Interviewer: What surface does the binder cover on this target, a nucleotidyltransferase from Actinomycetota?

Designer: A patch of helices and loops, mixing hydrophobic, polar and charged side chains. Every structure and outcome here is computed, and none is measured.

Interviewer: The target is: MSSHALERRDAARLTHIVGACERIEHYCSTGRSSLDDHRTYDAVLHCLTVIGEALGALSDDAYARLGSVPANIPKAQRNLIVHEYWRVDPEIIWATVERAIPALRVDATAALGT

The starting minibinder is: SKEEKKLEKNLKKMTKQLDKLKNKLLKILEKVKKTKELSPKTEAKVQKLAEQLYEVADENEDKFPPKVMQNIRTQIFALVLFISHEINEAINN

The two are predicted to dock like this:
């Protein structure tokens, strides 16, 4: 039996994921050099935080609908003041933005049943 | 201060652990991109390495301000999402 009835909280979280992905795509629409601007870079990291938190809050059923998402993303914590204690290579962030974020948006949209 | 030095030591240790795990994941990704294959053994290793990244963050949660740990987890998330996507692309396209 196909489940069209997501819990309301899961649907809200998936909607937040889609919105955050769209914002990242918008912020970076002019290409890789977008991340050289510190304000844009911080905005992208904030959106990634929103996505991680929303993914961590999904029920197992909703999470399973996301075919391209890594297993067992731990629940993220709140509030961000960014100091660069440990950072992945900015090229990895760009690759995530360019390739992984659009795929996640498609999966999350499909999970919503749109 | 003594608290600052302890924090620096803890940060250096955590950074080393995270870098080691990151580098292992990146090496696996390089190999998968060349071979276009992901064996069940390699898949399990990727999953375990991803879990270990989060375990490092969990082990350090109380040693740093929550805001520092939030940033670390966001960086781990970006890395794991990247690795997962790239492996999937390599074996399916």
């Amino acid at each position: 039996m196909s489940s069209h009835a997501l819990e309301r909280r899961d649907a809200a979280r998936l909607t937040h994921i889609v919105g955050a992905c769209e914002r990242i795509e918008h912020y970076c629409s002019t290409g890789r050099s977008s991340l050289d601007d510190h304000r844009t870079y911080d905005a992208v990291l904030h959106c990634l935080t929103v996505i991680g938190e929303a993914l961590g809050a999904l029920s197992d059923d909703a999470y399973a609908r996301l075919g391209s998402v890594p297993a067992n993303i731990p629940k993220a914590q709140r509030n961000l003041i960014v100091h660069e204690y440990w950072r992945v290579d900015p090229e990895i962030i760009w690759a995530t933005v360019e390739r992984a974020i659009p795929a996640l948006r498609v999966d999350a949209t499909a999970a919503l049943g749109t | 201060s003594k608290e600052e030095k302890k924090l620096e030591k803890n940060l250096k240790k955590m950074t080393k652990q995270l870098d080691k795990l990151k580098n292992k994941l990146l090496k696996i990704l390089e190999k998968v991109k060349k071979t276009k294959e992901l064996s069940p053994k390699t898949e399990a290793k990727v999953q375990k390495l991803a879990e270990q990244l989060y375990e490092v963050a969990d082990e350090n949660e109380d040693k740093f301000p929550p805001k520092v740990m939030q940033n670390i987890r966001t960086q781990i998330f970006a890395l794991v999402l990247f690795i997962s996507h790239e492996i999937n692309e390599a074996i399916n396209n």

Each candidate alters the template, the best design so far. What about Q70->L in the binder's third helix?

Designer: The start has no reliable placement on the target, so Q70 has no known partners. Trading its amide for a hydrocarbon leaves the rank unchanged and the placement uncertain.

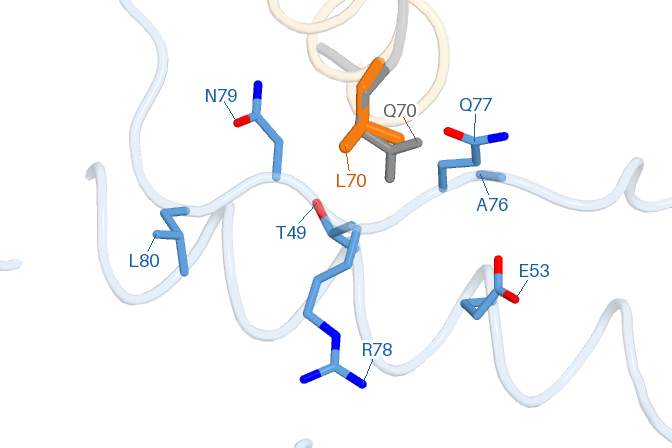
Q70->L near target Q77 and R78, with the old side chain gray, the new one orange and target residues blue. In every panel, a dashed line is a polar contact in that particular model; the text follows the consensus of the predictions, so the two can differ.

Interviewer: And A78->N, in the same helix?

Designer: A78 has no assignable contacts either. This candidate ranks lower and remains unplaced. Asparagine suits helices less than alanine does, which may contribute.

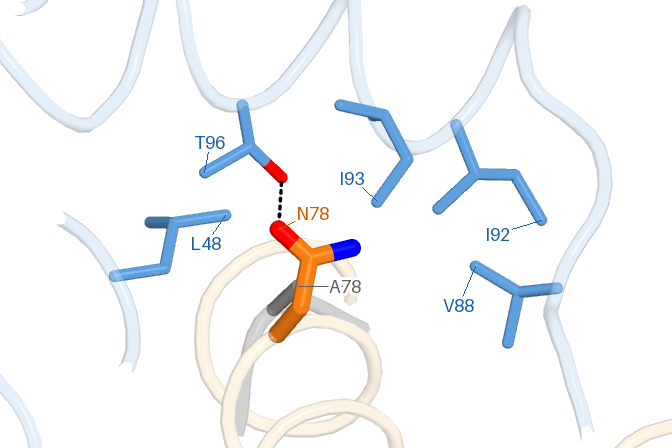
A78->N near target I93 and T96.

Interviewer: K22->R/Q75->L, in the first and third helices?

Designer: Neither original residue has dependable partners. Computed binding holds steady, and with no credible pose, contacts explain nothing.

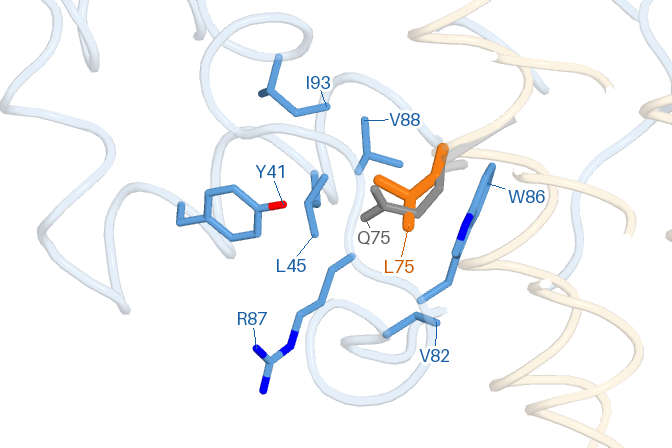
Q75->L near target V88 and I93.

Interviewer: F82->Y, in the third helix?

Designer: F82's contacts are unknown. The candidate ranks about level, although the tyrosine does find a place against target I92 and A95. The starting design stays the template.

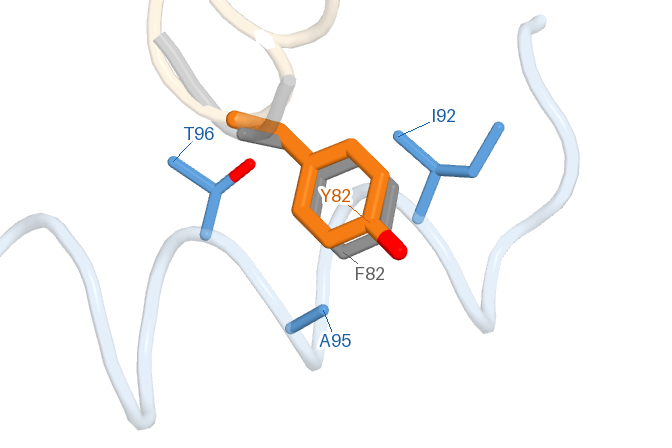
F82->Y beside target I92, A95 and T96.

Interviewer: K67->G/V68->T, where a loop enters the third helix?

Designer: Both start without defined partners. The pair comes out ahead in the prediction and becomes the template. The binder now has a settled pose, with G67 grazing target L80 and V82 and T68 resting on target Y85. A flexible glycine and a small polar threonine may ease that turn, but I can't apportion the credit.

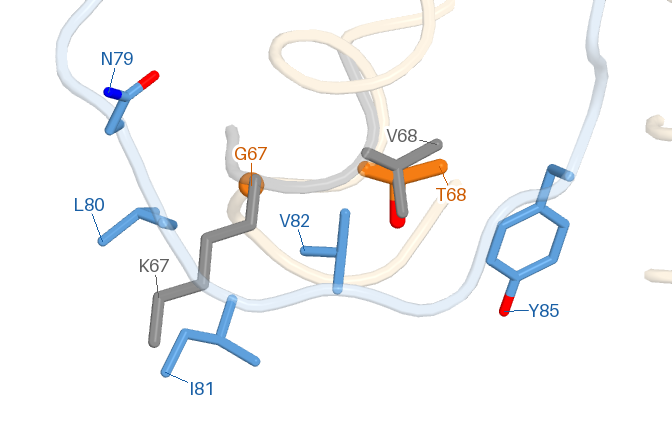
K67->G/V68->T near target L80, V82 and Y85.

Interviewer: H85->Y, further along the binder's third helix?

Designer: H85 lies against target R99 and A100. The ranking hardly moves. Tyrosine keeps both and reaches target A103, while binder E86 stops leaning on R99, so gain and loss may cancel.

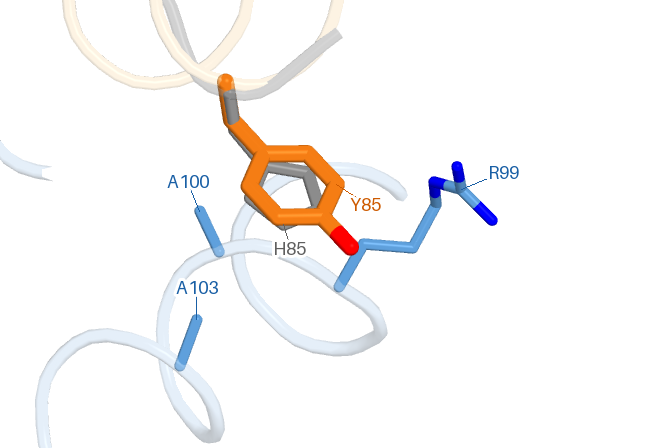
H85->Y beside target R99, A100 and A103.

Interviewer: What about L79->Y/H85->W?

Designer: In that helix, L79 touches target I92, and H85 meets target R99 and A100. Computed binding goes down, and the pose becomes unreliable. The larger rings may crowd the interface, though either could be responsible.

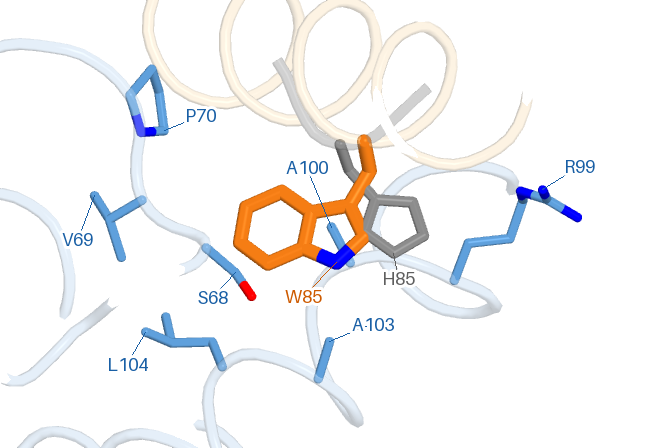
H85->W near target R99, A100 and A103.

Interviewer: And the neighboring E86->M?

Designer: E86 rests on target R99 and forms a salt bridge with it. The result is roughly a tie. Methionine still touches R99, and binder E89 takes over the charge pairing, perhaps compensating. Binder T74 loses contact with target T49.

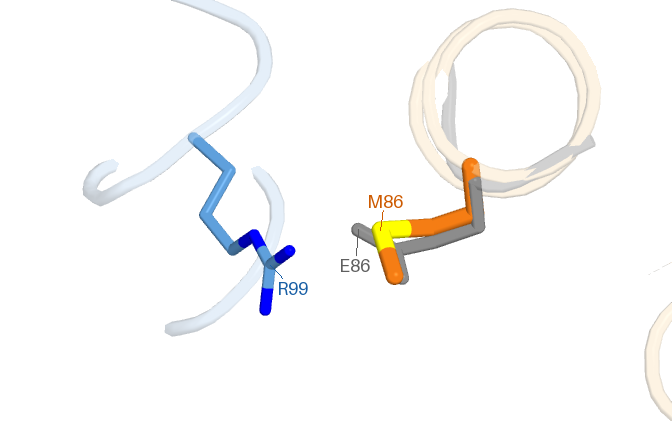
E86->M beside target R99.

Interviewer: Q47->Y/I72->Y?

Designer: Q47, in the second helix, brushes target N72; I72, in the third, sits against target Y85 and W86. This one comes out behind in the prediction, with no trustworthy placement. Tyrosine may be too bulky for isoleucine's spot, but neither swap appears alone.

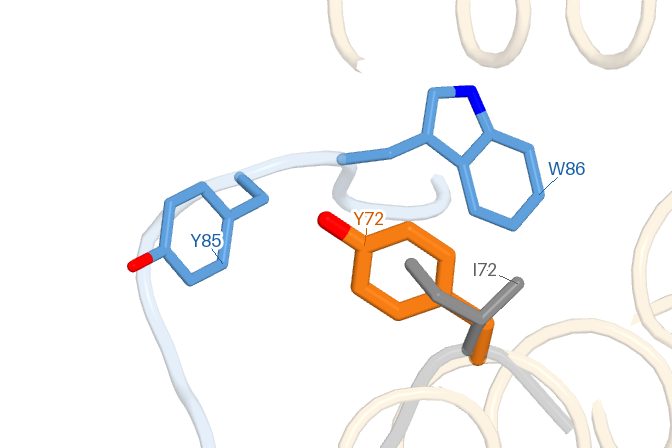
I72->Y near target Y85 and W86.

Interviewer: How does A78->H/L81->F fare?

Designer: Both sit midway along the third helix. A78's backbone hydrogen-bonds to target T96, and L81 nestles among target P70, T96 and A100. It ranks far lower and loses its defined pose. I infer that this close-fitting stretch cannot take both rings.

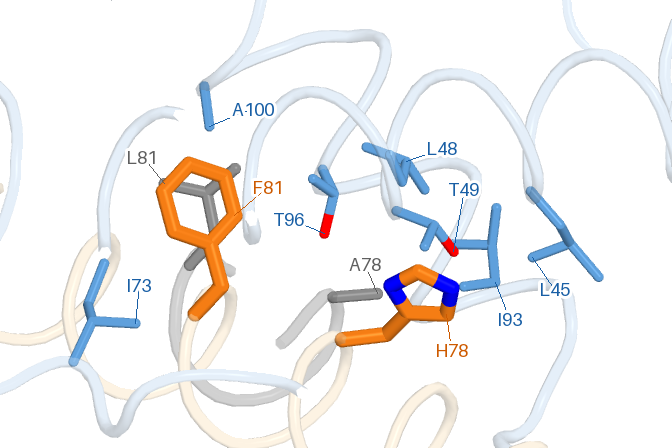
A78->H/L81->F near target L48, T96 and A100.

Interviewer: H85->R/N88->S, toward that helix's end?

Designer: H85 contacts target R99 and A100, while N88 skims target S68. Computed binding is essentially unchanged. Arginine keeps histidine's partners, and serine has no lasting one. Binder E89 pairs with target R99, and binder F64 leaves target Y85. This end seems tolerant.

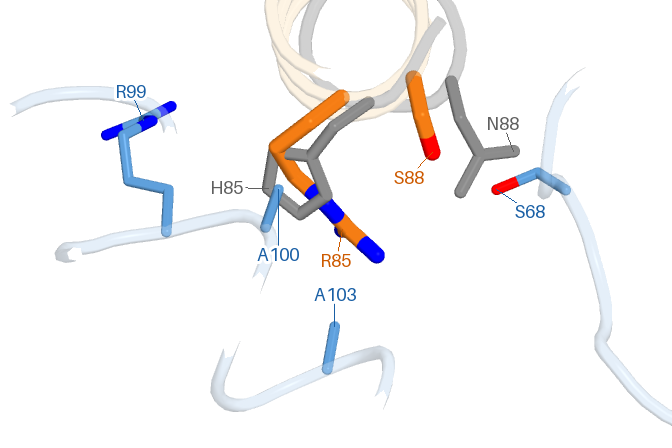
H85->R/N88->S near target S68, R99 and A100.

Interviewer: L7->I, in the first helix?

Designer: L7 only grazes target Y85. The two designs rank alike. Isoleucine makes no consistent contact, so that light touch probably matters little.

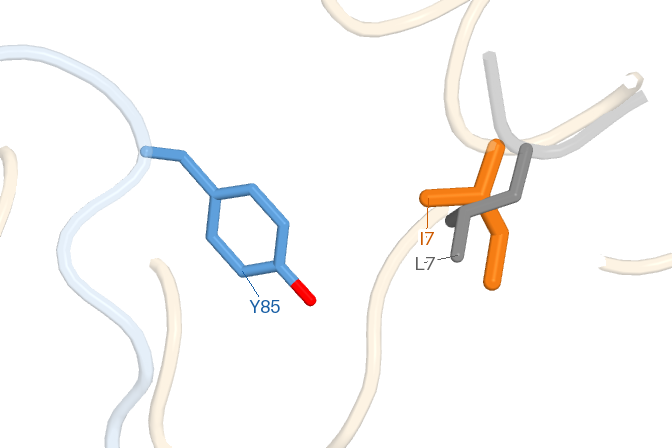
L7->I near target Y85.

Interviewer: L81->P?

Designer: That is the leucine among target P70, T96 and A100. Computed binding goes down sharply, and no dependable pose remains. Proline lacks leucine's reach and the backbone NH a helix needs, so it probably both empties the spot and distorts the helix.

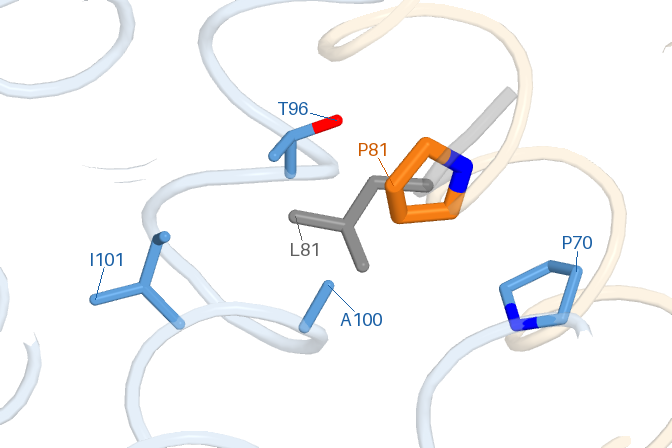
L81->P near target P70, T96 and A100.

Interviewer: And L18->K/L81->M?

Designer: L18, in the first helix, leans on target W86; L81 meets target P70, T96 and A100. The candidate draws level. Lysine has no stable partner, while methionine keeps T96 and A100 and exchanges P70 for target L104. Around target W86, binder L11 and T68 gain contact as T15 and D19 lose it. A flexible hydrophobic chain seems acceptable at binder position 81.

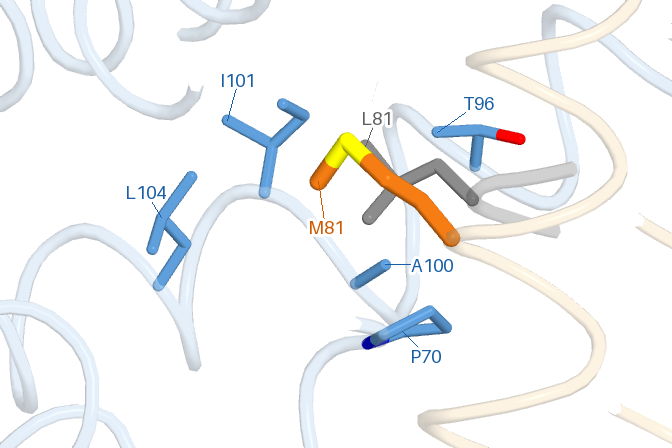
L81->M among target T96, A100 and L104.

Interviewer: What about L18->Y?

Designer: The template still has L18 against target W86. This candidate ranks higher and is carried forward. Tyrosine lies on target V88, and other contacts shift: binder K22 forms a salt bridge with target D89, binder L11 reaches target W86, and binder Q75 meets target I93. Binder D19, F64 and N71 lose contacts with the target's E84–W86 stretch. The broad ring may seat the first helix better against that loop.

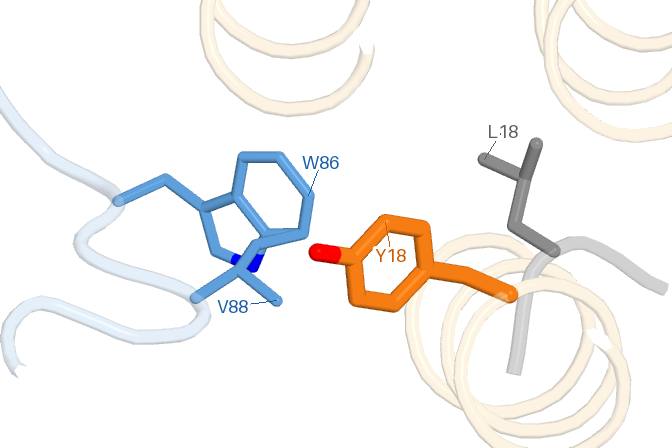
L18->Y beside target W86 and V88.

Interviewer: A50->S, in the second helix?

Designer: A50 has no persistent target contact. The prediction barely changes, and serine finds no partner either, as expected for a small change outside the contact area.

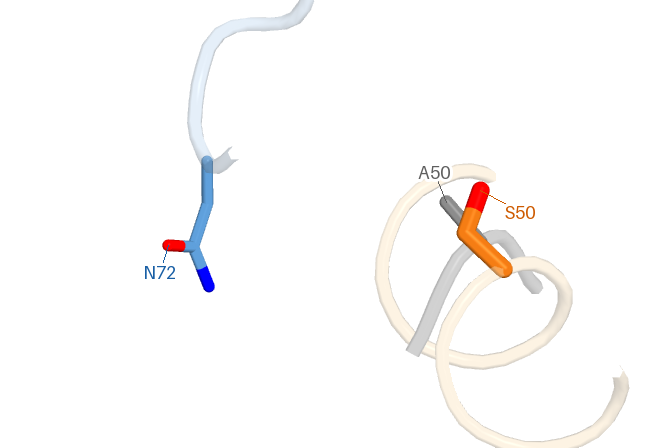
A50->S with target N72.

Interviewer: Q75->N, in the third helix?

Designer: Q75 hydrogen-bonds to the backbone of target V88 and touches target V88 and I93. Computed binding goes up substantially, making this the template. Asparagine lies against target V88 and D89 and bonds to D89's backbone instead. Binder Y18 now also touches and hydrogen-bonds to D89, and binder T68 meets target W86. The shorter amide probably lets the loop fit more closely.

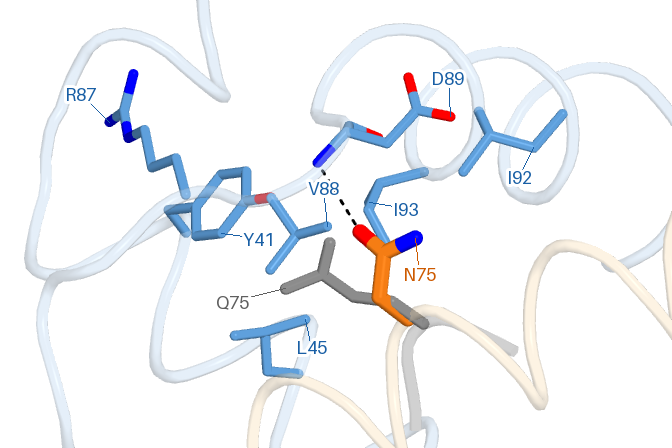
Q75->N beside target V88, D89 and I93.

Interviewer: L7->I/H85->Y on this template?

Designer: Here L7 has no regular partner, while H85 rests on target R99 and A100 and bonds to R99's backbone. The rank stays about the same, so the template stands. Isoleucine reaches target W86. Tyrosine spreads over target S68, V69, A100, A103 and L104 and hydrogen-bonds to target D107. Losing histidine's hold on R99, and binder L81's contact with target T96, may offset that.

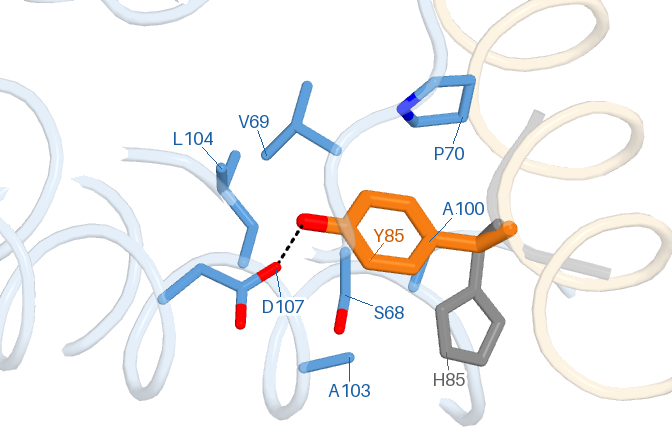
H85->Y near target A103, L104 and D107.

Interviewer: And Q70->A/H85->Y?

Designer: Q70 hydrogen-bonds to the backbone of target Q77, and H85 holds target R99 and A100. It comes out even in the prediction. Alanine touches Q77 without the bond, tyrosine covers much the same patch and again bonds to target D107, and binder N71 loses its bond to target E84's backbone. Broader contact apparently just replaces what is lost.

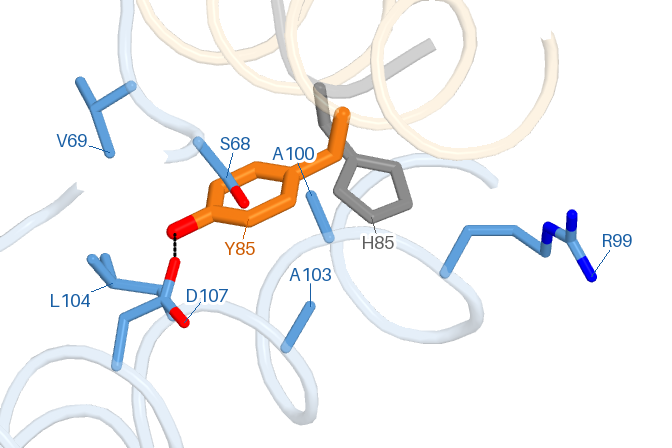
H85->Y near target R99, A103 and D107.

Interviewer: Which design is best overall?

Designer: The one carrying L18->Y/K67->G/V68->T/Q75->N. It ranks far higher than the start, with a confidently predicted interface.

Its sequence is: SKEEKKLEKNLKKMTKQYDKLKNKLLKILEKVKKTKELSPKTEAKVQKLAEQLYEVADENEDKFPPGTMQNIRTNIFALVLFISHEINEAINN

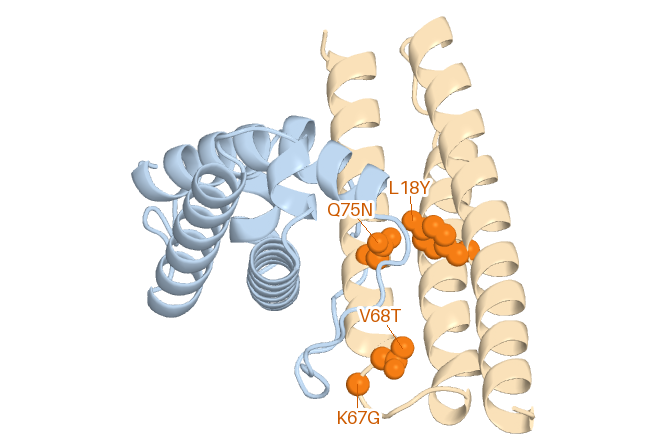
The final complex, with the target pale blue, the binder pale orange and side chains differing from the start as orange spheres.

Interviewer: So what does this target want from a binder?

Designer: The predictions favor a helix laid across its hydrophobic patch. Binder F77 covers target L48, I51, G52, L55 and I73, though no swap probes it. Binder L79 and F82 meet target I92, and A78 and L81 sit against target T96.

At the target's loop, they favor a short amide at binder position 75 and tyrosine at 18, both hydrogen-bonding to target D89, with binder K22 supplying a positive charge. Glycine and threonine at binder positions 67 and 68 are favored as a pair. Binder H85 and E86 engage target R99 but tolerate some replacements, and extra contacts there bring no predicted gain.

They favor keeping binder position 78 small and 81 leucine-like. Avoid proline in that helix, and be wary of bulky rings at binder positions 72, 78, 79 and 81, although that evidence comes only from paired swaps.